# Minibinder mutations against a Ureaplasma O-methyltransferase

Target, the Ureaplasma O-methyltransferase: MQDKLIQIRTLRALCVQDKIPLMREQTIDYIIEQMNLHGHQFCLEIGTAYGYSALNIKTFVPTLKTLITLEKDLKRIQIAENFLANEPNFTLVHTDCFHYQPDQLFDVIILDGPKGKQIELFNKYIHFLKPQGQMFIDNLFLNTLRQRKELSKNQVKLLAKVDAFVDYLKNIADYQFTILNIDDGLGIITKK

Starting binder: SEERLTAYQEAAAALFADGNYGRLRRFLRTVSRILSRDEYQRLIRYAAEHFDPEKLARVIEER

A model of the two together, with the target as the first chain:
């Protein structure tokens, strides 16, 4: 356990150094809390990055039976392997998340893939969520970015795409959707 | 189960030694909702026996 906390700290520092986006610790801890409270055992993560969230989940969810995480960037995969390669019940998949085909259902799906395609990813992966499962989507408020006086053209496009995705989720009849005020907005989706 | 309780005891001990008391507080809150009263007291006793009892008490009280 102490070695895993050292690895988590090292991995976080490497993400900061390389400017790799991180899920913040309070957001990760909420997901961990939900997994422990509900006895969730099967987790799929779309977007491994360097594996920071995956390593935290593996460390603090002792009843976890499966964690599959997907990443398309080869350099990110190679770094994540340094921290996760020997973890039991863990699978790091080098793949395009639009072409990956799950062969099981999951209690938890963490949808952290490309922001420009969130509606497509949601519609694909929601079918692999168990009836009592939870889908988590980070960064749905982006309030800090919205309040800046100057935004790049790419930042304006990002905000518009996230807004369209939130509006899409609010209007789907078969699912319950909420956004918690944790960090930059944590989306939670459950089946009705 | 005893395996789950052992894993939570080890996690709490490691978080205390790491000094991340904010995360320890969140973790203790979580497991207090999962564990029975007796199991939680065993976890807290384990932590108190291996670490600074005064700092542990502050973490518990600030939740």
């Amino acid at each position: 356990m102490q070695d895993k906390l050292i690895q988590i700290r090292t991995l976080r520092a490497l993400c900061v150094q390389d400017k790799i986006p991180l899920m913040r610790e309070q957001t990760i801890d909420y997901i961990i809390e939900q997994m422990n409270l509900h006895g969730h055992q099967f987790c799929l993560e779309i977007g491994t990055a360097y594996g920071y969230s995956a390593l935290n989940i593996k460390t603090f969810v002792p009843t976890l039976k499966t964690l599959i995480t997907l990443e398309k960037d080869l350099k990110r995969i190679q770094i994540a392997e340094n921290f996760l390669a020997n973890e039991p019940n863990f699978t790091l998949v080098h793949t395009d998340c639009f072409h990956y085909q799950p062969d099981q259902l999951f209690d938890v799906i963490i949808l952290d893939g490309p922001k420009g395609k969130q509606i497509e990813l949601f519609n694909k992966y929601i079918h692999f969520l168990k009836p009592q499962g939870q889908m988590f989507i980070d960064n749905l408020f982006l309030n800090t970015l919205r309040q800046r006086k100057e935004l790049s053209k790419n930042q304006v496009k990002l905000l518009a795409k996230v807004d369209a995705f939130v509006d899409y989720l609010k209007n789907i009849a078969d699912y319950q959707f909420t956004i918690l005020n944790i960090d930059d907005g944590l989306g939670i989706i459950t089946k009705k | 189960s005893e395996e789950r309780l052992t894993a939570y005891q080890e996690a709490a001990a490691a978080l205390f030694a790491d000094g991340n008391y904010g995360r320890l507080r969140r973790f203790l809150r979580t497991v207090s909702r999962i564990l029975s009263r007796d199991e939680y007291q065993r976890l807290i006793r384990y932590a108190a026996e291996h670490f600074d009892p005064e700092k542990l008490a502050r973490v518990i009280e600030e939740r």

All structures and binding effects here are predictions from modelled interfaces, not measurements.

## Mutant 1: R4I, T6R

The short version for R4I with T6R: likely better binding. On the binder's first helix, R4 only grazes target T63, while I4 lightly touches both P62 and T63. A compact hydrophobic side chain may suit this loop better, though the contacts change little. Position 6 has no stable contact either way. Both mutations carry forward.

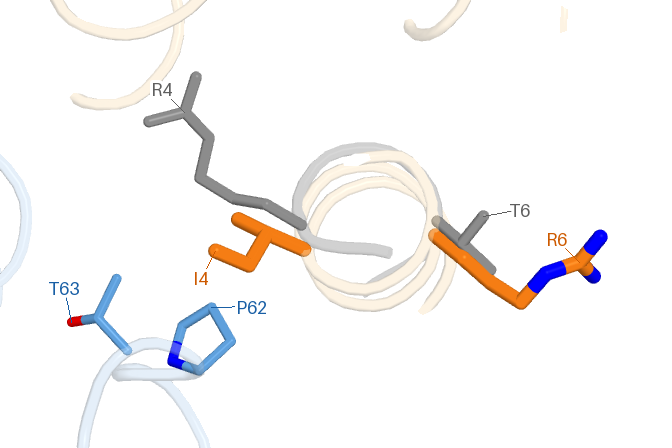
R4I and T6R with target P62 and T63, showing old side chains in gray, new ones in orange and target residues in blue. Throughout, dashed lines are the polar contacts of just the one model drawn; the text counts only contacts that most of the models share.

## Mutant 2: A14G, N20F, F27Y

Where A14G, N20F and F27Y are made, predicted affinity falls sharply. G14 gives up most of alanine's packing against target M1, Q2 and L5, and glycine may also loosen the helix. In the binder's loop, F20 loses the hydrogen bond to target E25. Y27 adds a hydrogen bond to the backbone of target F60, apparently too little to compensate.

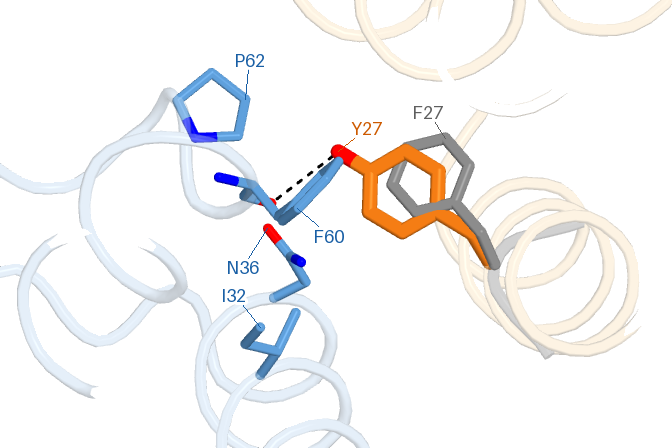
F27Y with target I32, N36, F60 and P62.

## Mutant 3: D18S, F27I

If the running best is edited by D18S and F27I, it is expected to bind much less strongly. D18 packs against target L5 and forms a salt bridge with R9; the short, neutral serine does neither. I27 still meets target F60, but binder L15 no longer does. The lost charge pair is a plausible cause, though it is not isolated.

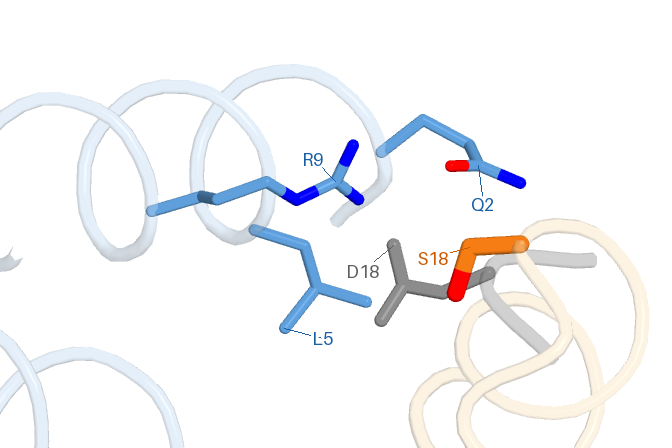
D18S with target Q2, L5 and R9.

## Mutant 4: A11I, R26L, A48G

The short version for A11I, R26L and A48G: likely better binding. I11 keeps alanine's contacts with target M1 and F60 and also reaches P62, perhaps filling this hydrophobic patch more fully. On the second helix, L26 still rests against target D29 but gives up the salt bridges to E25 and D29. Position 48, on the third helix, has no stable contact. All three carry forward, and the credit cannot be divided.

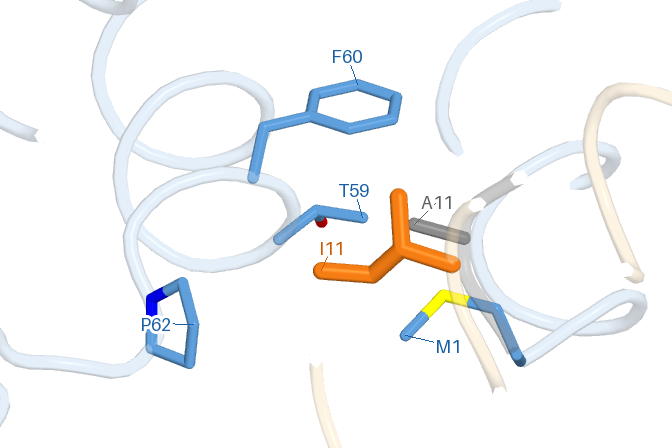
A11I with target M1, T59, F60 and P62.

## Mutant 5: L15I, R23L, L26K

Where L15I, R23L and L26K are made, modelled affinity slips. I15 keeps target F60 but loses L5. L23 also keeps F60, but cannot reproduce arginine's salt bridge to target D29 or hydrogen bond to N56. K26 forms its own bridge to D29, which does not seem to cover these losses.

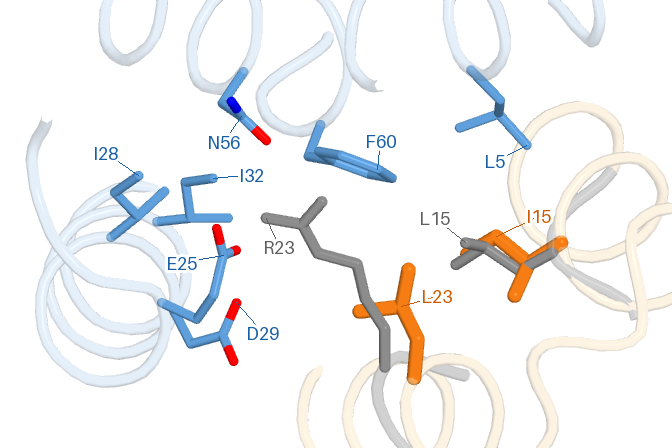
R23L and L15I with target L5, E25, I28, D29, I32, N56 and F60.

## Mutant 6: Y8I, L15V, A17R

If edited by Y8I, L15V and A17R, the binder is predicted to bind far less strongly. No reliable pose emerges, so the new contacts are unknown. In the running best, Y8 lies against target P62, L15 spans L5 and F60, and A17 skims Q2. Smaller, β-branched residues at 8 and 15 may leave gaps.

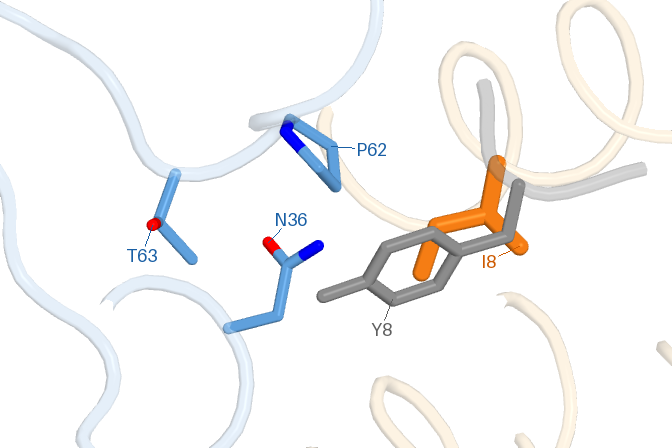
Y8I with target N36, P62 and T63.

## Mutant 7: A14M, L26R

The short version for A14M with L26R: likely worse binding. M14 extends beyond target M1 to L5 and F60, and R26 restores the salt bridges to E25 and D29. However, binder I11 loses target M1 and binder L15 loses target L5. Methionine may be displacing its neighbours, so its extra reach need not mean a better fit.

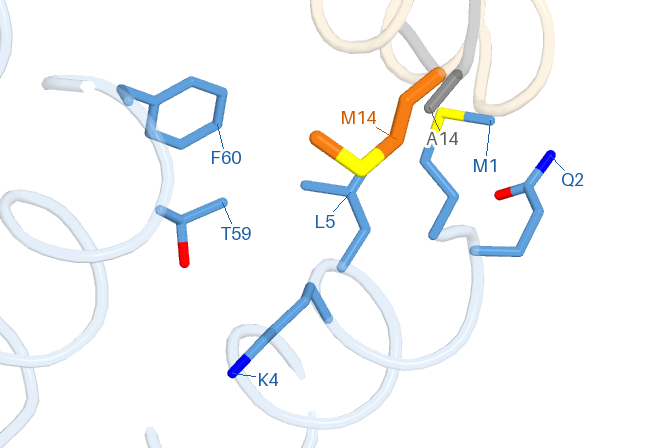
A14M with target M1, Q2, K4, L5, T59 and F60.

## Mutant 8: R23K, R33S

Where R23K and R33S are made, computed affinity is roughly preserved. K23 retains the salt bridge to target D29 and the packing on F60, losing the hydrogen bond to N56. S33 only brushes target L37, which arginine packs against. Both lost contacts appear dispensable, but the running best stays unchanged.

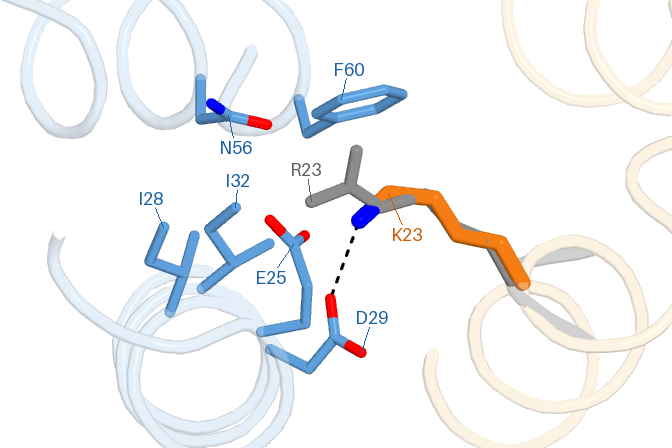
R23K with target E25, I28, D29, I32, N56 and F60.

## Mutant 9: I4P, A14E

If edited by I4P and A14E, the binder is expected to hold the target much less strongly. P4 loses most of isoleucine's contact with target T63. E14 leaves target M1 and only grazes Q2 and L5. A carboxylate probably suits this largely nonpolar spot poorly, and proline may also disturb the helix.

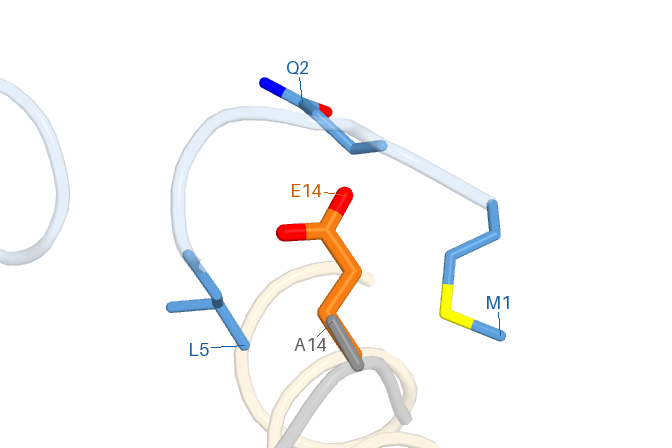
A14E with target M1, Q2 and L5.

## Mutant 10: E10H, R23H, R29Y

The short version for E10H, R23H and R29Y: likely much worse binding. H23, shorter than arginine and mostly neutral, keeps target F60 but loses D29 and N56. Y29 drops a salt bridge to target E33, although binder R33 picks one up. Position 10 hardly touches target M1 either way. Removing positive charge opposite an acidic helix may explain the decline.

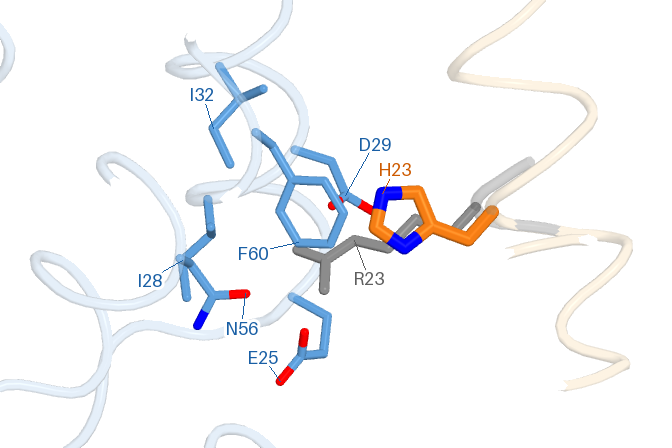
R23H with target E25, I28, D29, I32, N56 and F60.

## Mutant 11: I4M, I34K

Where I4M and I34K are made, predicted affinity drops steeply. M4 packs against target T63 as isoleucine does. The clearer change is on the second helix: I34 sits against target N36 and L37, whereas K34 merely skims N36 and G39. Lysine probably makes a poor substitute for that hydrophobic packing.

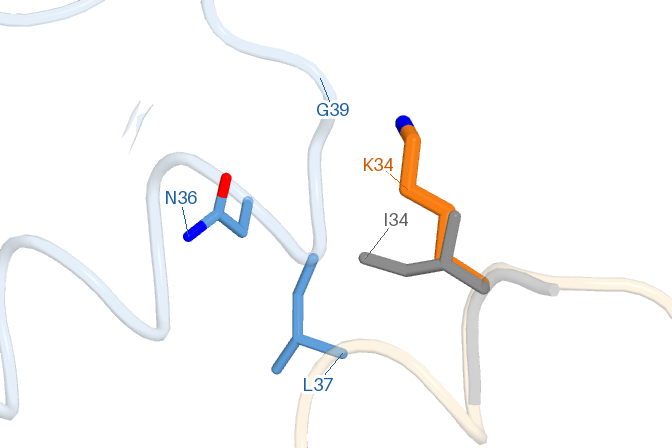
I34K with target N36, L37 and G39.

## Mutant 12: A17I, H50Q

If edited by A17I and H50Q, the binder is predicted to bind more strongly. The larger I17 turns a glancing touch on target Q2 into real packing, and binder A14 gains a backbone hydrogen bond with Q2. Position 50, on the third helix, has no stable contact before or after. The Q2 contacts are the likelier explanation, and both mutations carry forward.

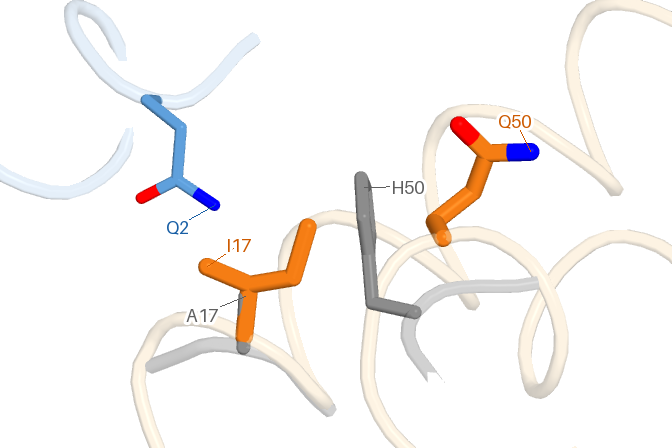
A17I and H50Q with target Q2.

## Mutant 13: A14P, R23L, R29H

The short version for A14P, R23L and R29H: likely much worse binding. The model finds no trustworthy pose. Proline in mid-helix could distort the segment where A14 meets target M1 and Q2, and leucine cannot make R23's polar contacts with target D29 and N56. Binder R29 has little contact with target E33 to lose.

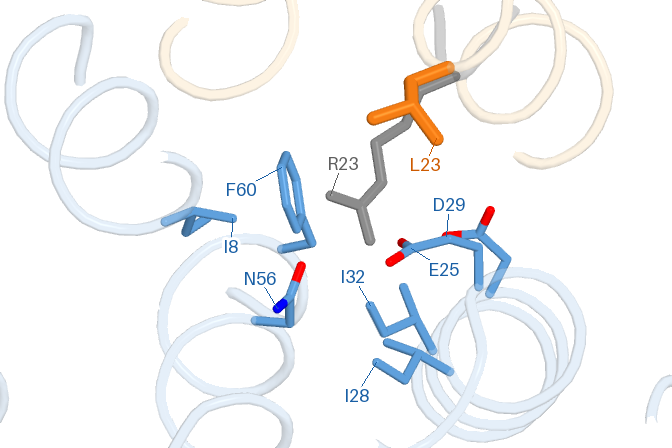
R23L, laid onto the earlier design's pose, with target I8, E25, I28, D29, I32, N56 and F60.

## Mutant 14: F16L, L26K

Where F16L and L26K are made, modelled affinity stays about level. Position 16 has no stable contact as either residue. K26 keeps the packing on target D29 and adds a salt bridge, whose benefit may be offset by the cost of shedding water. This suggests that mutant 5 suffers mainly from its other mutations. Neither change is kept.

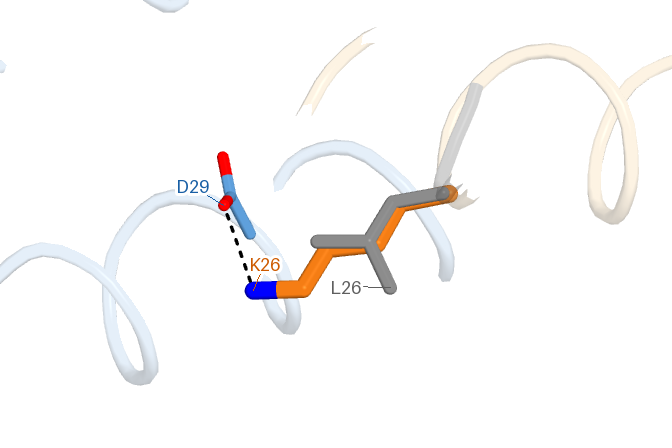
L26K with target D29.

## Mutant 15: E10P, K55I

If edited by E10P and K55I, the binder is expected to bind less strongly. Position 10 still only brushes target M1, and position 55, on the fourth helix, has no stable contact, so direct contacts explain little. Proline may distort the first helix, consistent with binder I4 losing target T63.

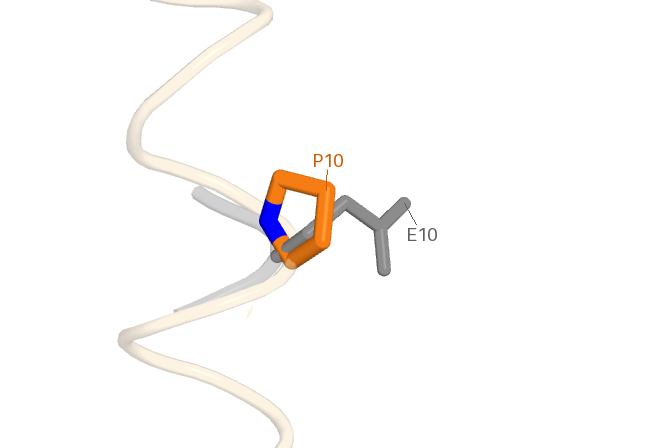
E10P, with no target residue close enough to be drawn.

## The final design

Mutant 12 is the overall best, carrying R4I, T6R, A11I, A17I, R26L, A48G and H50Q. It is predicted to bind far better than the start, with a confidently modelled interface.

Final binder: SEEILRAYQEIAAALFIDGNYGRLRLFLRTVSRILSRDEYQRLIRYAGEQFDPEKLARVIEER

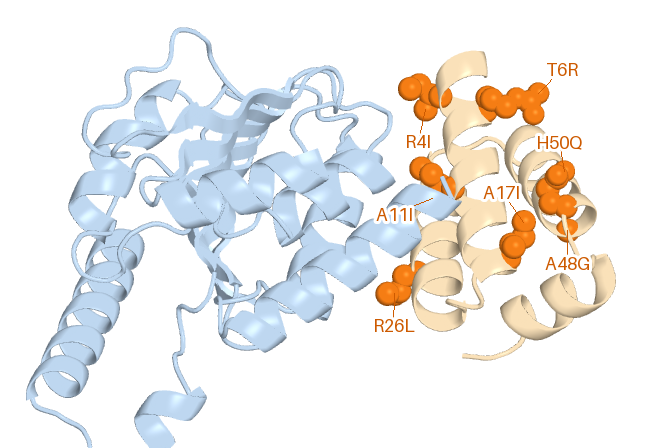
The final complex, with the target in pale blue, the binder in pale orange and side chains that differ from the start as orange spheres.

## What this target wants

These preferences are inferred from mutations made in combination. On the binder's first helix, the predictions favor hydrophobic I4, Y8, I11 and L15 over target M1, L5, F60, P62 and T63. They also favor a small alanine at 14, isoleucine at 17 against target Q2, and aspartate at 18 to pair with target R9.

On the second helix, they favor a long, positive side chain at 23, arginine or lysine, reaching target D29 while lying against F60. Position 34 appears to need a hydrophobic residue against target N36 and L37. Position 26 accepts leucine or lysine, and an extra salt bridge there brings no evident gain.

The predictions argue against proline in the first helix, glycine or larger residues at 14, β-branched residues at 15, neutral replacements at 18 or 23, and lysine at 34.